User: A tryptophan sits in a helix near the end of my target, an HTH hxlR-type domain-containing protein from Bacteroidota. I have a 65-residue minibinder against it.

Target sequence: MKKDTNIDLQPFVKEETGEYNCPMTKVLRIIGGKWKLLILNAILLECPKRFGALKKKMPDITQATLTAQLRELERDGIILRTVYAESPPRVEYKLTELGLTLVPIIELLNQWGNTYCLHDKEGVL

Starting binder: GLEELEERNIELGADFLATLIRFKAAQDSGASPEYIRRLNRRAIRIFEAIQEVWDEIDRAKAEMQ

Structure prediction before any mutation:
């Protein structure tokens, strides 16, 4: 087994981006982007979470975009989609066991955003 | 194109998260305030670059419609 602790906490400086061999790059392919961490944070705060409730938490996201983001997270095993046979059907989302392992990352981002980003930059939102 | 922007988003995201992990570790270990501030400035710079990439991705997708 190769020892790769030298790159677990290091940025991908001078590494070829096309290889995607670093664990950090693989993680960001799964949860990276504008919406996925926000979606996961919303599900974490109120689990299980319905589609309409997610849309309300992120008013700037389109329905088509939210649907696509949720399908990608489901495909990657991060969330579980459950359909209840009601009239109309009720759809709920929750974090899987794998998805719950992302909680420390979500907490780190929230802590940084609330404490240092707002104080050091004039932009708010 | 869009594929290049999405790759850059992944690269910047990895750098950002690594920087935040170092920032947290420096705070917990009581590192010098100057070192902690330098890590925070780096994190802000990367975060701003990420937001620019997100805006470019949104524009690229809108133009494809």
């Amino acid at each position: 087994m190769k020892k790769d602790t030298n790159i677990d906490l290091q940025p991908f400086v001078k590494e070829e981006t096309g290889e995607y061999n670093c664990p950090m790059t693989k993680v960001l392919r799964i949860i990276g982007g504008k919406w996925k961490l926000l979606i996961l944070n919303a599900i974490l705060l109120e689990c299980p979470k319905r589609f309409g409730a997610l849309k309300k938490k992120m008013p700037d996201i389109t329905q088509a975009t939210l649907t696509a983001q949720l399908r990608e997270l489901e495909r990657d095993g991060i969330i579980l989609r459950t359909v209840y046979a009601e009239s109309p059907p009720r759809v709920e989302y929750k974090l899987t066991e794998l998805g719950l392992t992302l909680v420390p990352i979500i907490e780190l981002l929230n802590q940084w955003g609330n404490t240092y980003c707002l104080h050091d930059k004039e932009g708010v939102l | 194109g869009l594929e290049e922007l999405e790759e850059r988003n992944i690269e910047l995201g990895a750098d950002f998260l690594a920087t935040l992990i170092r920032f947290k570790a420096a705070q917990d270990s009581g590192a010098s305030p100057e070192y902690i501030r330098r890590l925070n400035r780096r994190a802000i710079r990367i975060f701003e670059a990420i937001q620019e990439v997100w805006d470019e991705i949104d524009r690229a997708k809108a133009e494809m419609q």

How do they meet?

Expert: Every structure and outcome here comes from computer prediction, with nothing measured. That tryptophan, the target's Trp112, is surrounded by the binder's Phe16, Leu20 and Phe23 from helix 1 and Asn40, Ala43, Ile44 and Phe47 from helix 2. Each mutant is compared with the parent, the best design so far.

User: What does Asp15Tyr do to the binder?

Expert: Predicted affinity rises. Asp15, in helix 1, has no lasting contact, whereas tyrosine rests against the target's Leu9 and Phe12 as the binder repositions. A ring probably suits this greasy patch better than a charge. This mutant becomes the parent.

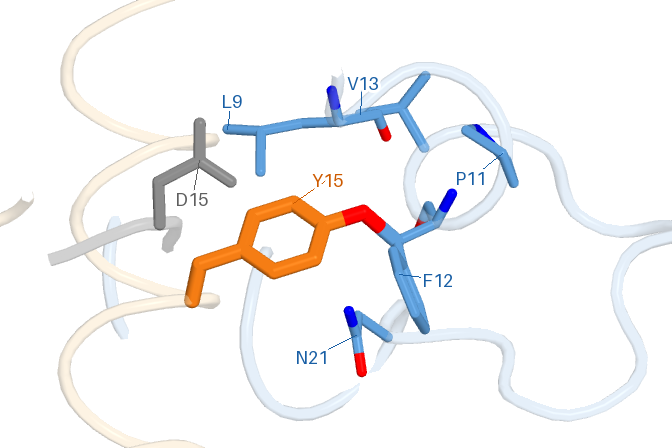
Asp15Tyr near the target's Leu9 and Phe12, with the old side chain gray, the new one orange and target residues blue. These views use one predicted model apiece and draw its polar contacts as dashes; the discussion ignores those that don't recur across predictions.

User: And Asn9Asp/Phe16His?

Expert: Predicted affinity increases, and both changes are carried forward. The binder moves, His16 keeping the target's Trp112 but losing Leu109, while position 9 still only grazes the target's Gly33. These contacts don't explain the gain or assign it to either change.

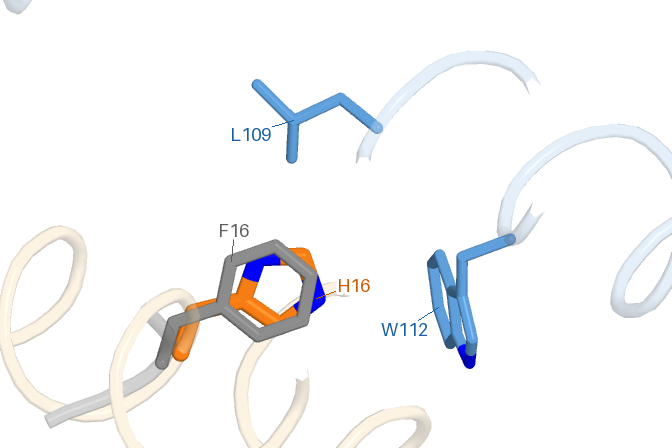
Phe16His with the target's Leu109 and Trp112.

User: What about Asp9Asn/Ile44Pro?

Expert: Predicted affinity falls sharply, and no reliable binding arrangement emerges. The parent's Ile44 lies against the target's Trp112. Proline lacks the backbone hydrogen a helix needs and may disrupt helix 2, though the reversal at position 9 could contribute.

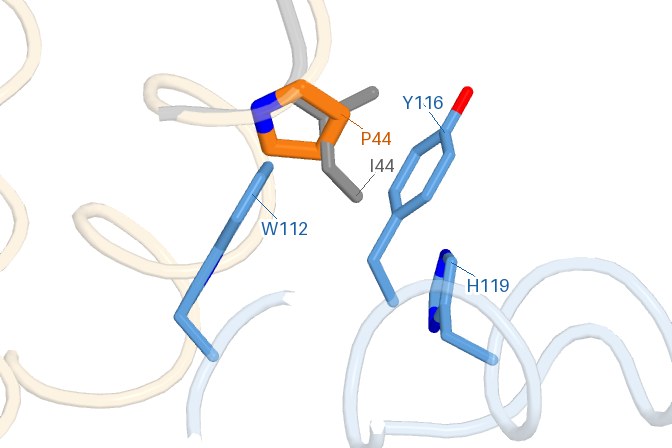
Ile44Pro overlaid on the parent's pose, near the target's Trp112 and Tyr116.

User: Ala14Leu/Asp58Phe?

Expert: There is a large decrease in predicted affinity, with the binder's placement left uncertain. Leucine may crowd the spot where Ala14 meets the target's Met24, and phenylalanine cannot keep Asp58's salt bridge to the target's Lys34. Either could be responsible.

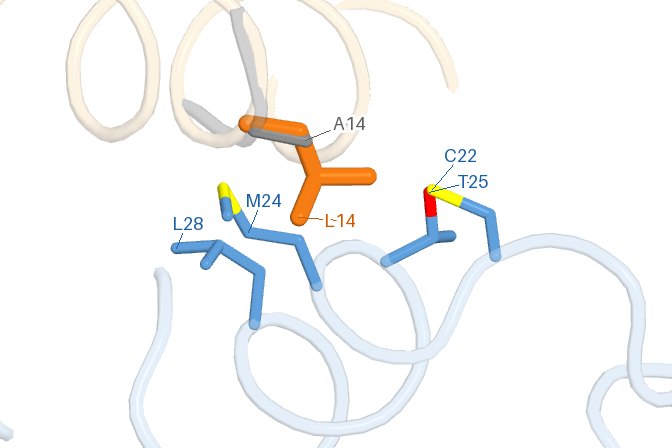
Ala14Leu overlaid on the parent's pose, near the target's Met24 and Leu28.

User: How does Lys24His/Arg37Gln fare?

Expert: Predicted affinity falls. The binder shifts, but histidine touches the target's Leu108 as lysine does, and position 37 stays free of steady contacts. The contacts leave the loss unexplained.

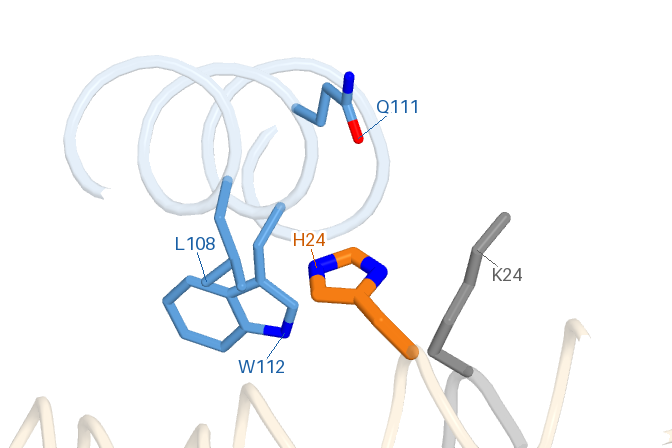
Lys24His beside the target's Leu108, Gln111 and Trp112.

User: Gly13Phe?

Expert: Predicted affinity decreases greatly. Gly13 just brushes the target's Leu28, while phenylalanine reaches Leu28, Gly32, Leu37 and Leu109. The binder moves and gains contacts elsewhere, but its Ala14 and Leu17 both leave the target's Met24. The ring probably wedges helix 1 out of its seat.

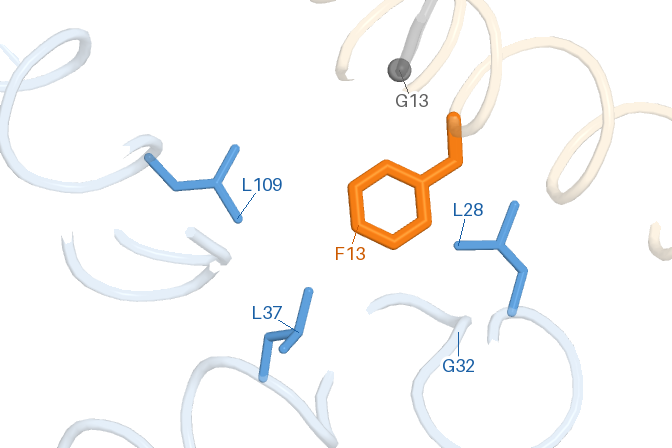
Gly13Phe among the target's Leu28, Gly32, Leu37 and Leu109.

User: What happens with Lys24Arg?

Expert: Predicted affinity holds about level, so the parent stays. Lysine's contact with the target's Leu108 gives way to a hydrogen bond from arginine to the target's Gln111, apparently an even trade.

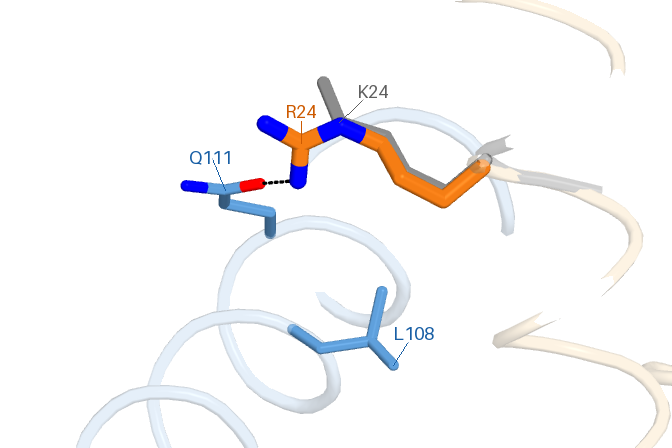
Lys24Arg with the target's Leu108 and Gln111.

User: And Ala18Ile/Lys24Phe?

Expert: Predicted affinity hardly moves. Isoleucine keeps Ala18's contact with the target's Met24. Phe24 retains the target's Leu108 and adds Gln111, Trp112 and Tyr116, yet this wider reach brings the pair no evident benefit.

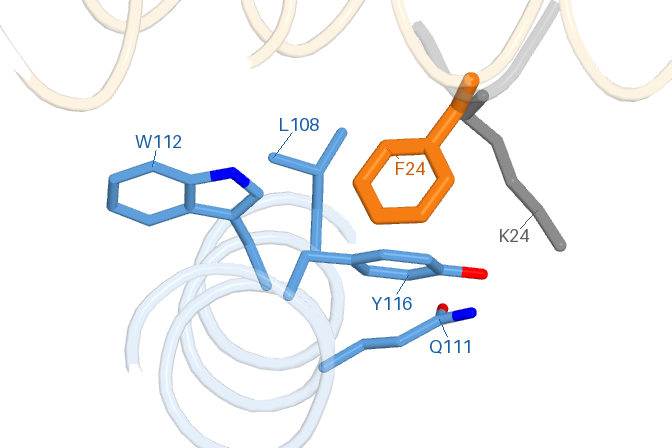
Lys24Phe with the target's Leu108, Gln111, Trp112 and Tyr116.

User: Gly13Trp/His16Phe?

Expert: Predicted affinity decreases. Trp13 meets the target's Leu28, Leu37 and Leu109, and Phe16 regains Leu109 alongside Trp112. However, the displaced binder's Ala14 and Leu17 lose the target's Met24, and Leu17 also loses Ile105. The resemblance to Gly13Phe suggests crowding at position 13, although that change isn't isolated here.

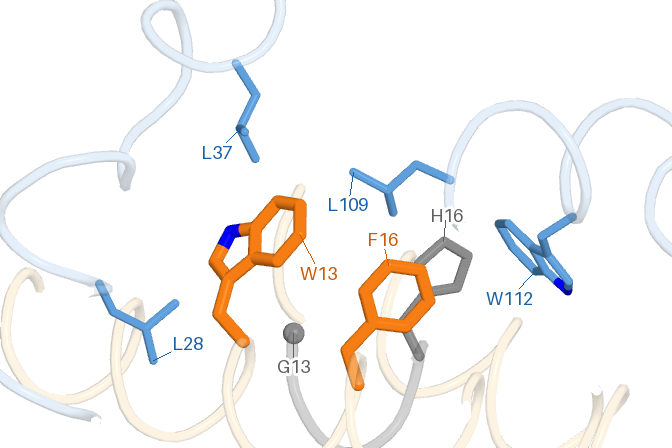
Gly13Trp/His16Phe with the target's Leu28, Leu37, Leu109 and Trp112.

User: What does Ile10Val do?

Expert: It leaves predicted affinity about the same. Valine preserves isoleucine's contacts with the target's Thr25 and Arg29 and also touches Leu28. Either branched, nonpolar side chain seems to fit this part of helix 1.

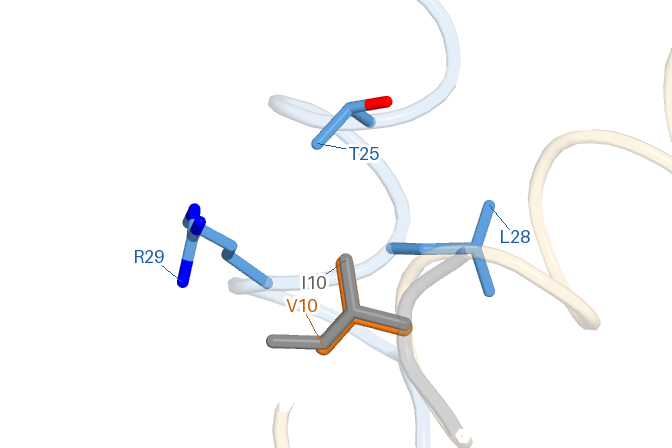
Ile10Val with the target's Thr25, Leu28 and Arg29.

User: Glu7Trp/His16Gly?

Expert: A steep fall in predicted affinity follows. Glu7's salt bridge with the target's Arg29 becomes a simple packing contact, and glycine abandons the target's Trp112. The binder shifts, its Leu17 losing the target's Ile105. Glycine may also loosen the helix, but the two effects can't be separated.

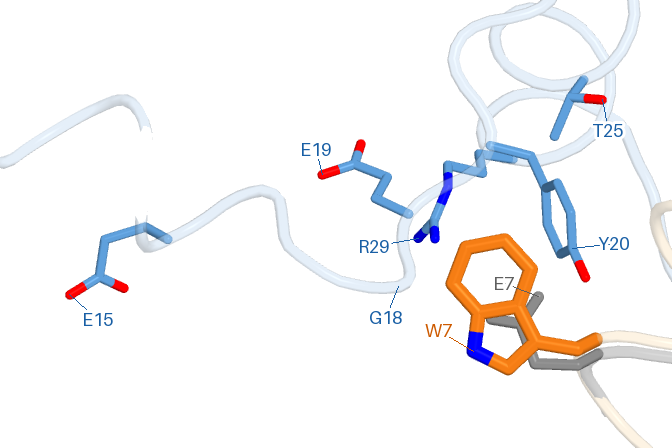
Glu7Trp near the target's Thr25 and Arg29.

User: How about Glu48His?

Expert: Predicted affinity is essentially unchanged. Glu48, in helix 2, has no steady partner, while histidine hydrogen-bonds to the target's Tyr116 as the binder adjusts. Such a bond may do little more than replace one to water.

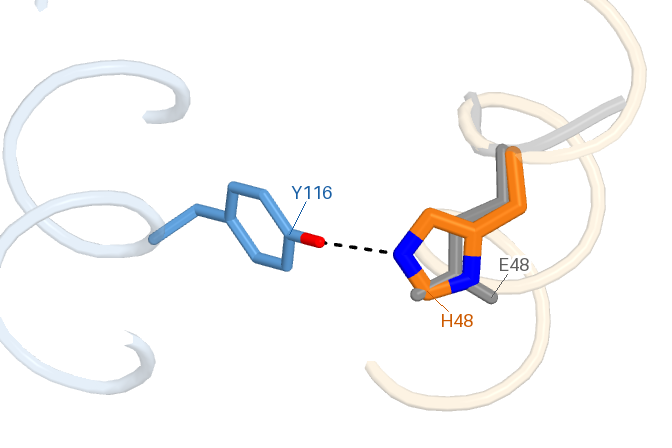
Glu48His beside the target's Tyr116.

User: Phe23Trp/Lys24Arg?

Expert: Predicted affinity rises, making this mutant the parent. Phe23 touches only the target's Trp112, but with the binder resettled, the larger tryptophan ring also covers Leu108 and Gln111. Arg24 contacts Leu108 as lysine does. Since Lys24Arg alone makes little difference, Trp23 probably drives the gain.

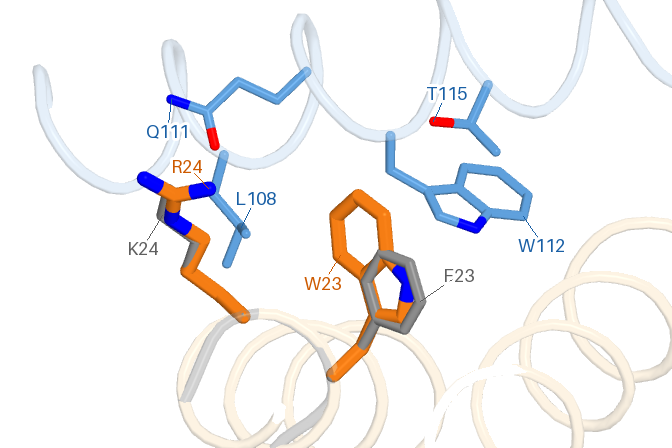
Phe23Trp/Lys24Arg with the target's Leu108, Gln111 and Trp112.

User: And Leu20Tyr?

Expert: Predicted affinity falls dramatically, and the prediction finds no convincing placement. Leu20 nestles against the target's Leu108 and Trp112, in a nonpolar space that probably cannot take a longer, rigid ring tipped with a hydroxyl.

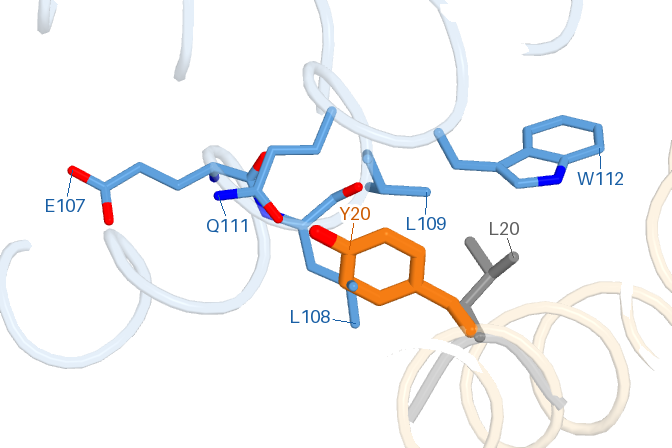
Leu20Tyr overlaid on the parent's pose, near the target's Leu108 and Trp112.

User: Ile44Phe/Gln51Asn?

Expert: No clear change in predicted affinity results. In this parent Ile44 leans on the target's Tyr116, and phenylalanine does likewise, so either hydrophobic group seems adequate. The shorter Asn51 gives up only a glancing touch on Tyr116.

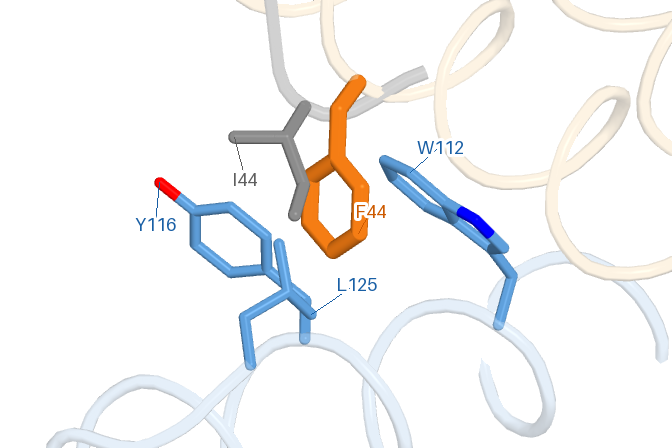
Ile44Phe near the target's Trp112 and Tyr116.

User: What about Tyr15His/Ala49Leu?

Expert: Predicted affinity stays roughly where it is. Histidine leaves the target's Leu9 and Phe12 and merely skims Glu16, while position 49 has no steady contact either way. Tyrosine's packing therefore looks dispensable here, and its earlier benefit may owe something to removing aspartate.

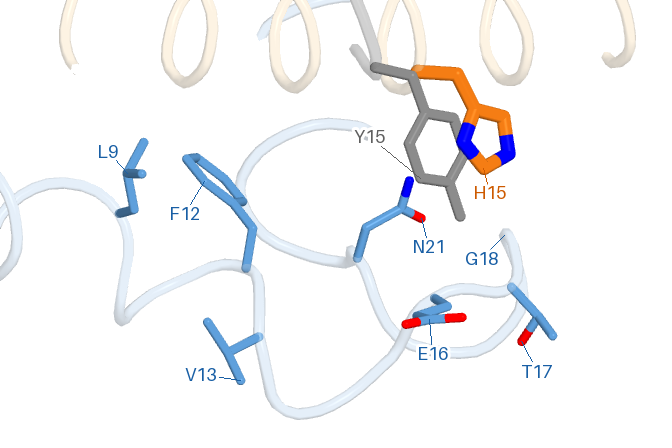
Tyr15His near the target's Leu9, Phe12 and Glu16.

User: Glu7Gln/Arg8Leu?

Expert: Predicted affinity remains similar. Gln7 replaces the salt bridge to the target's Arg29 with a hydrogen bond. Leu8 settles against the target's Thr5 and Ile7, where arginine only grazes Thr5, and the binder's Arg22 gains a salt bridge to the target's Glu16. Gains and losses may cancel.

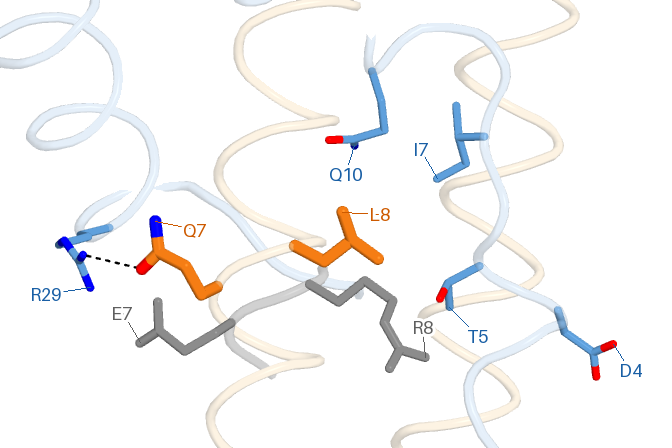
Glu7Gln/Arg8Leu with the target's Thr5, Ile7 and Arg29.

User: Ala14Arg/Ile46Met?

Expert: Predicted affinity decreases steeply. Arg14 loses alanine's contact with the target's Met24, and Met46 loses a faint one with the target's Ile7. The binder moves, pulling its Trp23 off the target's Leu108. As with Ala14Leu, excess bulk at position 14 is a plausible cause, though neither mutant tests it alone.

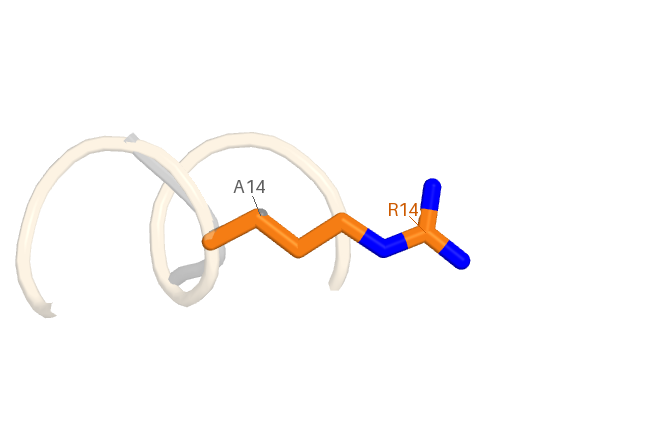
Ala14Arg, with no target residue close enough to be drawn.

User: Which design comes out best?

Expert: The one carrying Asn9Asp/Asp15Tyr/Phe16His/Phe23Trp/Lys24Arg. Its predicted affinity is far above the starting binder's, and its interface is modelled with confidence.

Final binder: GLEELEERDIELGAYHLATLIRWRAAQDSGASPEYIRRLNRRAIRIFEAIQEVWDEIDRAKAEMQ

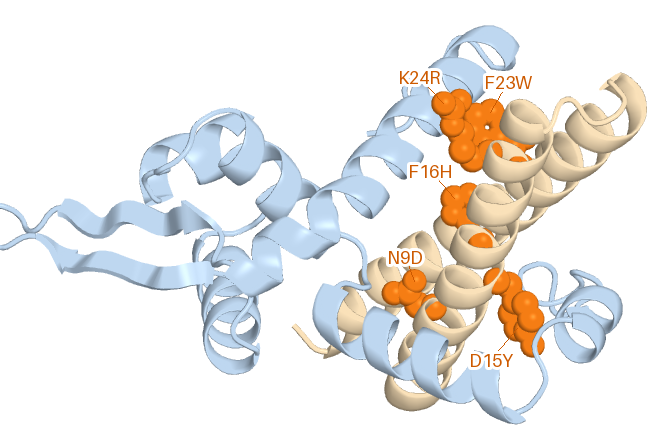
The final complex, with the target pale blue, the binder pale orange and the changed side chains as orange spheres.

User: So what does this target want from a binder?

Expert: The predictions favor enclosing the target's Trp112 with the binder's His16, Leu20, Trp23, Ala43 and Phe47, plus a hydrogen bond from Asn40. Position 23 suits a broad ring that also reaches Leu108 and Gln111, while position 44 takes isoleucine or phenylalanine against the target's Tyr116.

Along helix 1, they favor small residues at 13 and 14, apparently letting Ala14 and Leu17 stay on the target's Met24, with a branched nonpolar residue at 10 and tyrosine or histidine at 15. Toward the edges, the best design keeps Glu7 paired with the target's Arg29, though glutamine appears tolerated, and Trp54 and Asp58 against the target's Lys34.

The predictions argue against a large ring at 13 or tyrosine at 20 and, less certainly because those changes come in pairs, against bulk at 14, glycine at 16 or proline at 44. Extra contacts alone are a poor guide, especially when they displace the packing already there.